Q: The target is an ester cyclase from Dictyobacter, possibly a single domain of it.

Target sequence: MSSEESKTLAQEYFERLINVHNVAVVDELFDSNIRFHDPAIPGGSISGLDAIKLFFNTFFAAFPDVQFTIEDLLAEDDKVSARFTWRGTHRSTILGIVATHKVVTVPGTNIFHMANNKIVEVRVCMDTLLFVKQLVELPQFG

Starting minibinder sequence: SPLADLSPEELRERFREGVVAYYERGDPAALQEALEIMVTYVEQNGEESNEELVEVLREVFREYD

Here is the predicted structure of the unmutated complex.
Amino acid sequence: MSSEESKTLAQEYFERLINVHNVAVVDELFDSNIRFHDPAIPGGSISGLDAIKLFFNTFFAAFPDVQFTIEDLLAEDDKVSARFTWRGTHRSTILGIVATHKVVTVPGTNIFHMANNKIVEVRVCMDTLLFVKQLVELPQFG
Amino acid sequence: SPLADLSPEELRERFREGVVAYYERGDPAALQEALEIMVTYVEQNGEESNEELVEVLREVFREYD
């Protein structure tokens, strides 16, 4: 895939799936053997369309207002690096942490690998400690 | 599962060790073990027990802030 085609597909991931919370497009955007790596996933990764749908459904349930802002988007051939910040309100269990109603703001980077106009692999780099700390910190009084 | 054989007290101590290891060295394996302990702890001791692990996190964060 050209750099432009790869970049467009990564933009569609954010615009059509992530920022509109529409899991129905997973079958359209992802290869059936998709590999998805995320430091907050127990075991480090998941594979396949059903696992990806479950992951996104859980994530959107936990942060039903989540929005990603793309800060940098770079592509070379079939690879895309997307640097982002996401923000959401914690409303349902994630990582064993029941709803805290805290607002989180989390920077991260996705590395996408594309083939045949599909996403075949995603690797998330995210500050998981920053994420968890925001969920569990007590408010300061005074 | 080796974690399933640990007492609540042993799970909390290993959880603390994993969080500290991740804080100090950025060790991805320590983070993954801490995540597994969180899941195991709640499964064994009920959802209300999550606050006990959250308190461990707060203690570690206070020590390293």

A: Every structure here is computed, and each mutation's effect is inferred from how the modelled interface scores, with nothing measured.

Q: What happens when the binder takes Y23R, L35R and D65Q together?

A: This mutant is predicted to impair binding. It puts arginine in place of an aromatic residue in helix 1 and a hydrophobic one in helix 2, and removes an acidic side chain at the binder's end. Neither it nor the starting design can be placed reliably on the target, so no contact explains the decline.

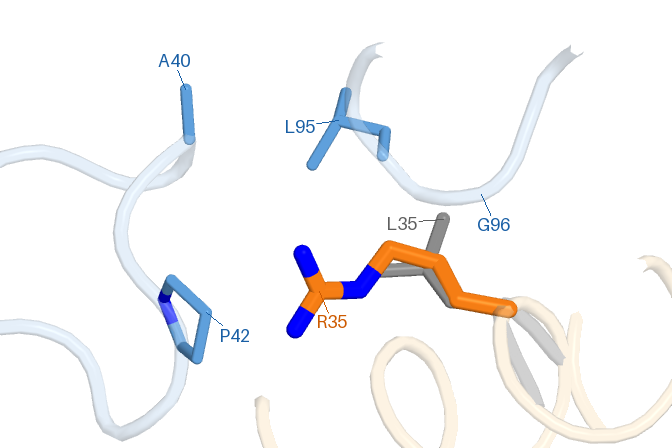
L35R is shown near target Ala40, Pro42, Leu95 and Gly96, with the old binder laid onto the new pose, the old side chain gray, the new one orange and target residues blue. The close-ups each come from a single predicted structure, whose polar contacts are dashed; the text goes by what most predictions agree on, which may be fewer bonds.

Q: What about Q32N, in helix 2?

A: Predicted binding is weaker than for the starting design. The side chain keeps its amide and loses one methylene, but with both poses uncertain, the cause is unclear.

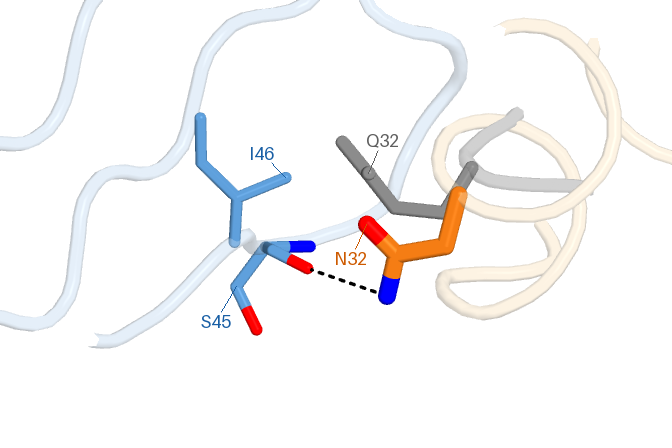
Q32N is shown near target Ser45 and Ile46, with the old binder laid onto the new pose.

Q: And R58E, in helix 3?

A: It is inferior by the score, so the starting design remains the running best. The mutation reverses a charge, but without a dependable pose, no particular repulsion can be blamed.

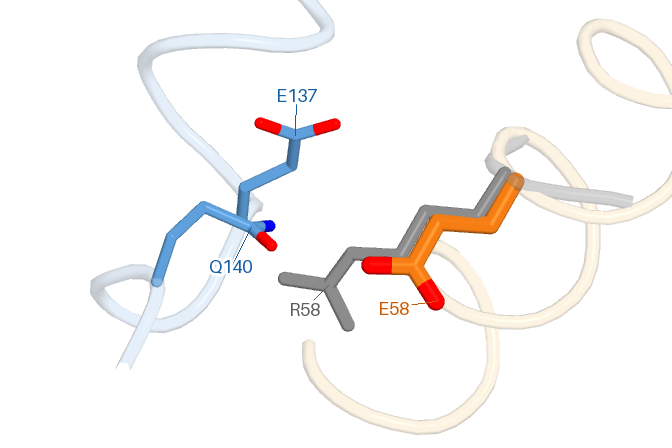
R58E appears with target Glu137 and Gln140, the old binder superimposed on the new pose.

Q: How does N50S fare, in the same helix?

A: Predicted binding is far stronger, and this mutant becomes the running best. The binder now has a credible pose, with its Ser50 just brushing Gly96 and Val98 in a target loop. The smaller serine may allow a close approach that asparagine hinders, though such light contact hardly accounts for the whole gain.

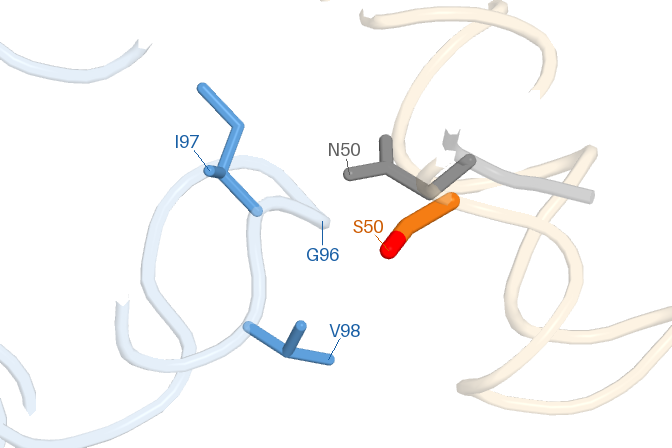
N50S is shown beside target Gly96, Ile97 and Val98.

Q: With Ser50 in place, what does V42Y do?

A: It is predicted to improve binding and is carried forward. In binder helix 2, Val42 rests against target Gly96, while the larger tyrosine also reaches Thr93. Binder Ser50 now nestles against target Val98 and hydrogen-bonds to the backbone of Gly96 and Val98. In exchange, binder Leu35 loses target Leu95, and binder Glu47 loses its hydrogen bond to Thr93. A closer fit along this loop plausibly outweighs those losses.

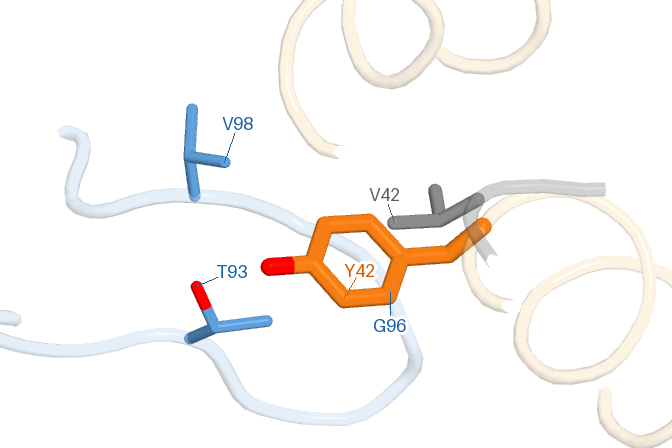
V42Y is shown with target Thr93, Gly96 and Val98.

Q: What comes of L53S, in helix 3?

A: The mutation is predicted to be damaging. Neither side chain touches the target consistently, but other contacts shift. Binder Leu57 and Arg58 gain packing against target Val132 and Val136, respectively, while binder Leu35 leaves target Ala40 and Thr128, and Ser50 loses its bond to Gly96. Leucine's bulk may help hold the helices in position.

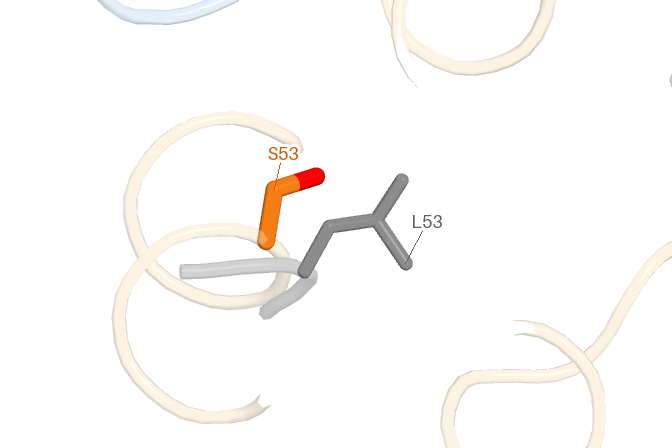
L53S is shown, with no target residue close enough to draw.

Q: What about E43D, in helix 2?

A: Predicted binding is weaker. Neither acid keeps a contact with the target, so the interface offers no explanation. Aspartate generally suits helices less well than glutamate, which may matter here.

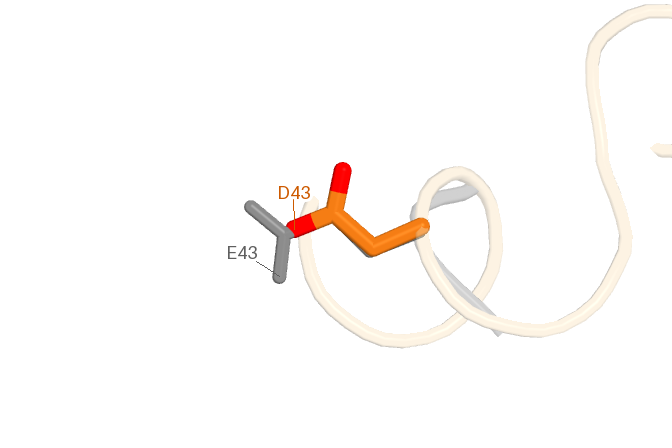
E43D is shown, with the target too distant to appear.

Q: And if E43D is paired with R58N?

A: The pair is predicted to impair binding severely. In the running best, binder Arg58 hydrogen-bonds to the backbone of target Val136 and lies against Leu138, whereas the mutant has no reliable pose. Since E43D alone costs less, R58N appears to add to the damage in this combination.

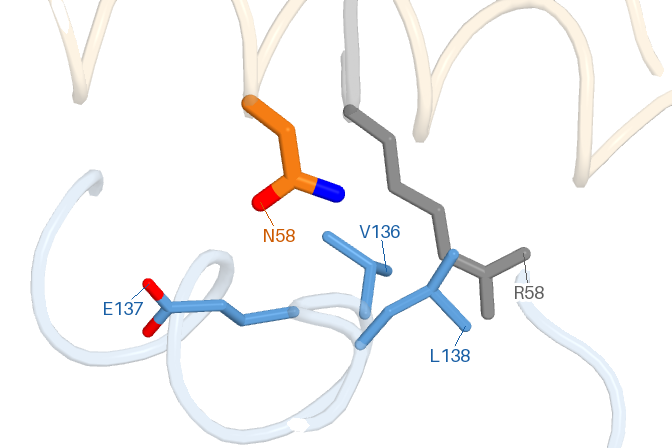
R58N is shown beside target Val136, Glu137 and Leu138.

Q: What is the effect of Y22L, L35I and F61T?

A: This mutant is far inferior by the score, and its placement becomes uncertain. It alters a contact on each binder helix: Tyr22 meets target Leu129, Leu35 meets Ala40 and Thr128, and Phe61 covers Leu129, Lys133 and Val136. Removing two aromatic rings and changing the branching at position 35 probably spoils the fit to this largely nonpolar surface, though no single mutation can be blamed.

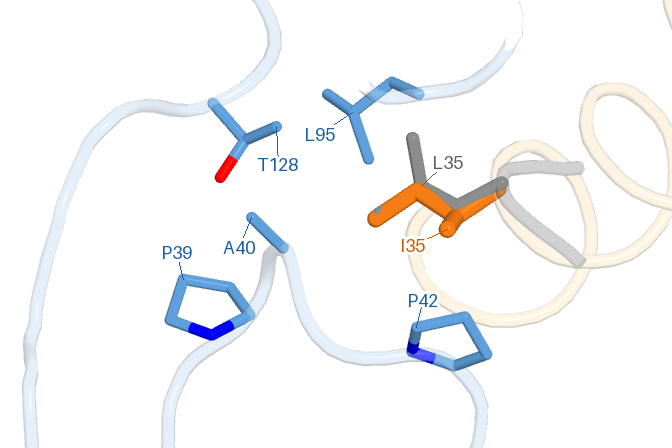
L35I is shown among target Pro39, Ala40, Pro42, Leu95 and Thr128.

Q: How about E55D with R58N, both in helix 3?

A: Predicted binding is much weaker, with no trustworthy pose. Binder Glu55 has no lasting target contact, while Arg58 engages target Val136 and Leu138. Two poorer helix formers so close together might unsettle the helix, but their effects cannot be separated.

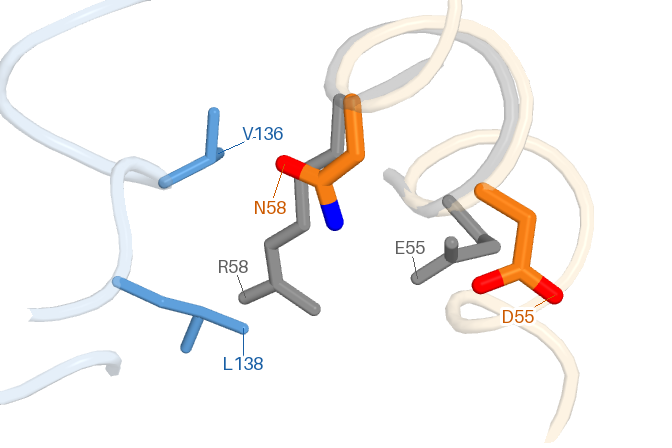
R58N and E55D are shown with target Val136 and Leu138, the mutant laid onto the earlier design's pose.

Q: What does P8A do, in helix 1?

A: It is predicted to be tolerated, with essentially no change, and is not carried forward. That fits a position where neither proline nor alanine engages the target.

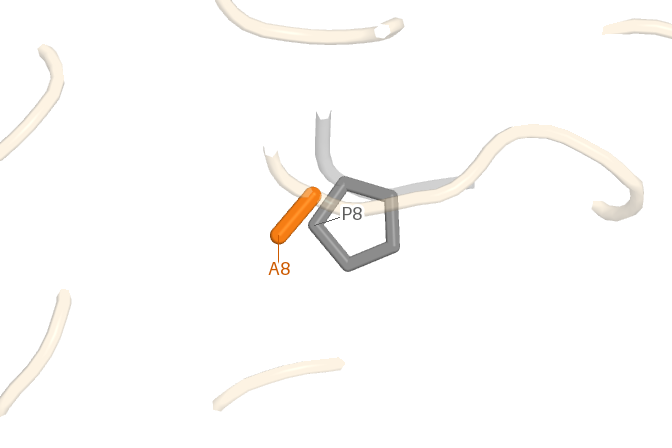
P8A is shown, with no target residue within drawing range.

Q: And E17A together with R58N?

A: This pair is predicted to be advantageous, giving a new running best. Binder Asn58 keeps arginine's packing against target Leu138 and its hydrogen bond to the Val136 backbone, and adds one to the Leu138 backbone. An amide can both donate and accept, which suits an exposed loop. Binder Phe61 also trades target Leu129 for Glu137.

Position 17, in binder helix 1, makes no steady contact as either residue, though alanine might stabilize the helix. Since R58N also occurs in two much poorer mutants, its value seems to depend on its company, and neither mutation earns sole credit.

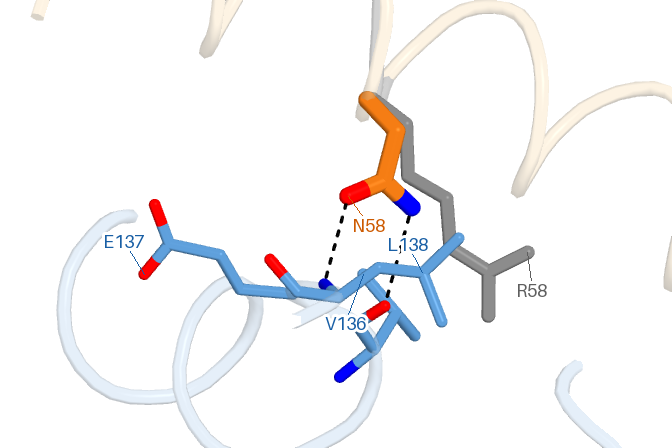
R58N is shown against target Val136, Glu137 and Leu138.

Q: What follows from P28T and N45F, in helix 2?

A: The mutant is inferior to the running best by the score. Neither position holds a target contact before or after. Elsewhere, binder Leu31 moves from target Thr128 to Leu129, binder Val39 gains Pro42, and binder Met38 loses Leu95. This suggests that the helix sits differently, without revealing which mutation is responsible.

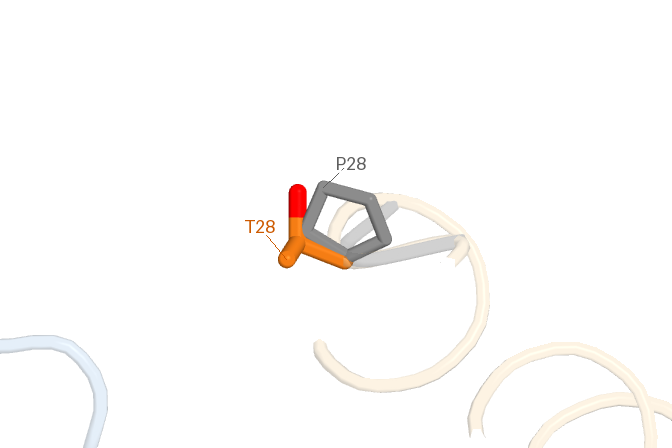
P28T is shown, with no target residue near enough to include.

Q: How does L53S fare on this running best?

A: It is again predicted to impair binding. Binder Ser53 grazes target Ile97, where leucine has no steady contact. Binder Ser50 and Val54 also gain Ile97, and Leu57 gains target Val132. Yet once more, binder Leu35 loses target Thr128 and Ser50 loses its hydrogen bond to Gly96. The repeated losses suggest that these contacts matter more than the added packing.

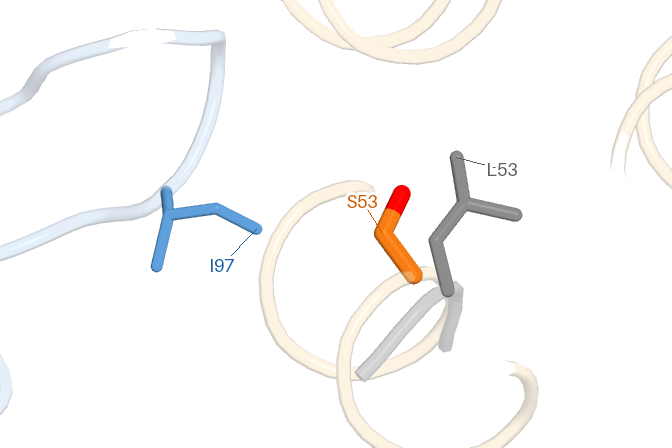
L53S is shown next to target Ile97.

Q: What about L35H, V54P and F61I?

A: Together they are predicted to be highly damaging, leaving no dependable pose. In the running best, binder Leu35 sits against target Ala40 and Thr128, Val54 against Val136, and Phe61 against Lys133, Val136 and Glu137. Histidine adds polarity, proline interrupts a helix's backbone hydrogen bonds, and isoleucine lacks the ring's broad face. Any of these could contribute.

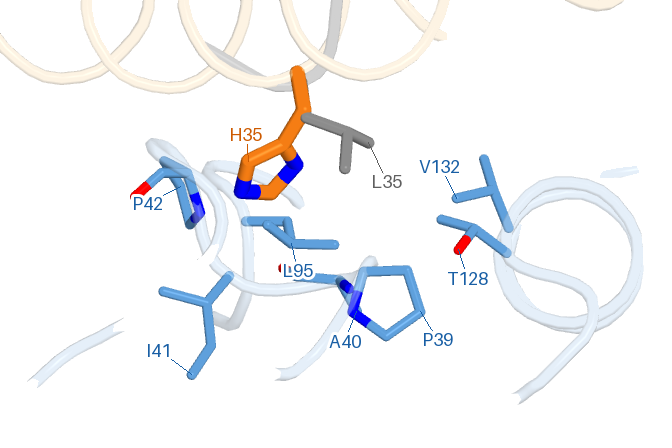
L35H is shown near target Ala40, Pro42, Leu95, Thr128 and their neighbors, the mutant laid onto the earlier design's pose.

Q: And Y23M, E36H and R62H?

A: Predicted binding is far weaker, and the binder can no longer be placed with confidence. Beforehand, binder Tyr23 leans on target Leu129, Glu36 lies against Pro42 and hydrogen-bonds to the Gly43 backbone, and Arg62 only skims Gln140. Losing the aromatic packing or the carboxylate's backbone bond could explain the drop, but neither is isolated.

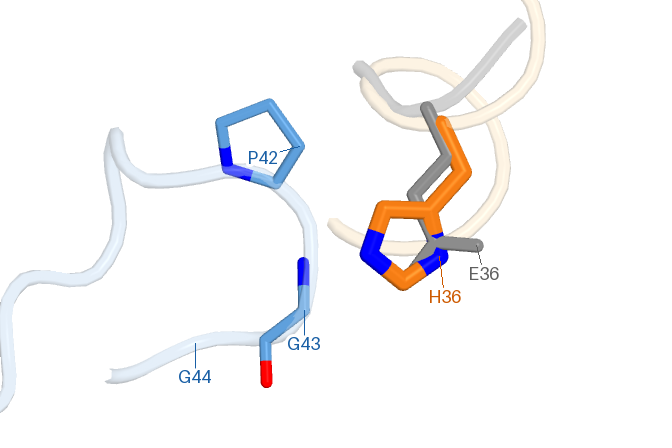
E36H is shown with target Pro42, Gly43 and Gly44, the mutant superimposed on the earlier design's pose.

Q: What do E9A, F15L and P28T do?

A: This mutant is superior by the score and becomes the running best. Positions 9 and 15 in helix 1 and 28 in helix 2 have no persistent target contact in either form, but binder Leu53 now settles against target Gly96 and Ile97. The gain may come indirectly, through the arrangement of the helices, and cannot be assigned to one mutation.

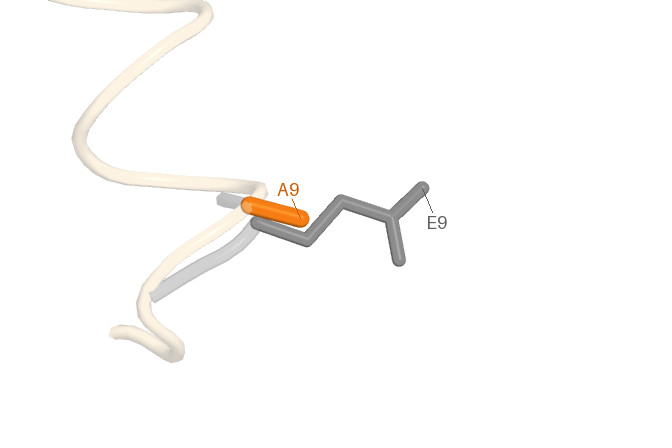
E9A is shown, with no target residue close enough to appear.

Q: What happens with V54W, in helix 3?

A: It is predicted to impair binding greatly. Binder Val54 fits between target Ile97 and Val136, and with tryptophan no reliable pose remains. The large ring system probably cannot fit there, even though it is hydrophobic.

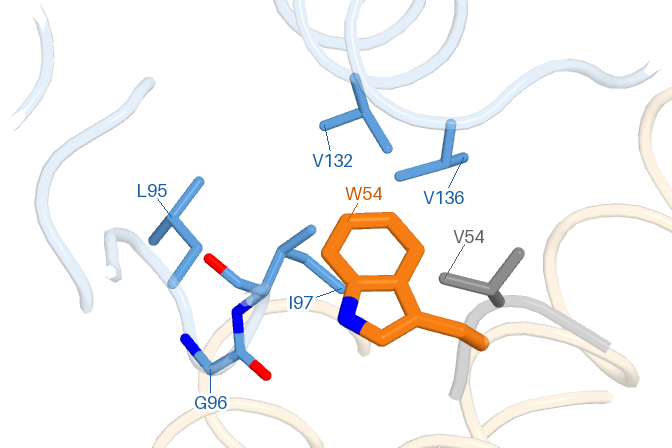
V54W is shown among target Leu95, Gly96, Ile97, Val132 and Val136, the mutant laid onto the earlier design's pose.

Q: Which design is best overall?

A: It is the one carrying E9A, F15L, E17A, P28T, V42Y, N50S and R58N. Its predicted binding is far stronger than the starting design's, and its interface is modelled with confidence.

Final sequence: SPLADLSPAELRERLRAGVVAYYERGDTAALQEALEIMVTYYEQNGEESSEELVEVLNEVFREYD

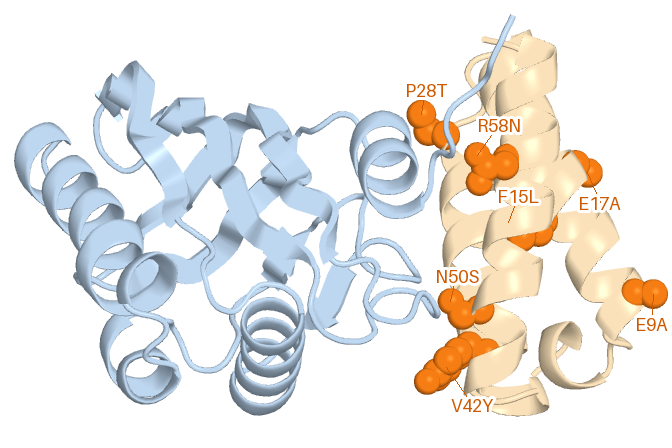
The whole final complex is shown with the target pale blue, the binder pale orange and side chains that differ from the start as orange spheres.

Q: What does this target want from a binder?

A: The predictions favor a hydrophobic face bordered by hydrogen bonds to the backbone of the target's loops. On the target's helix, binder Tyr22 and Tyr23 cover Leu129, Leu31 and Leu35 meet Thr128, and Val54, Leu57 and Phe61 gather around Val136. Binder Leu35, Met38, Val39, Leu53 and Val54 supply nonpolar packing for target Leu95 or Ile97, while tyrosine at binder position 42 extends along the same loop.

At the edges, they favor a small serine at binder position 50 for the backbone of target Gly96 and Val98. Binder Glu36 bonds to the backbone of Gly43, and Asn58, in a suitable background, to that of Val136 and Leu138. Binder Asp65 forms a salt bridge with target Lys133, although it also lies near the like-charged Glu137.

The predictions disfavor tryptophan's bulk at binder position 54, serine at 53, aspartate at 43, and Asn58 paired with aspartate at 43 or 55. They also disfavor the combined replacements of aromatic and aliphatic contact residues seen here.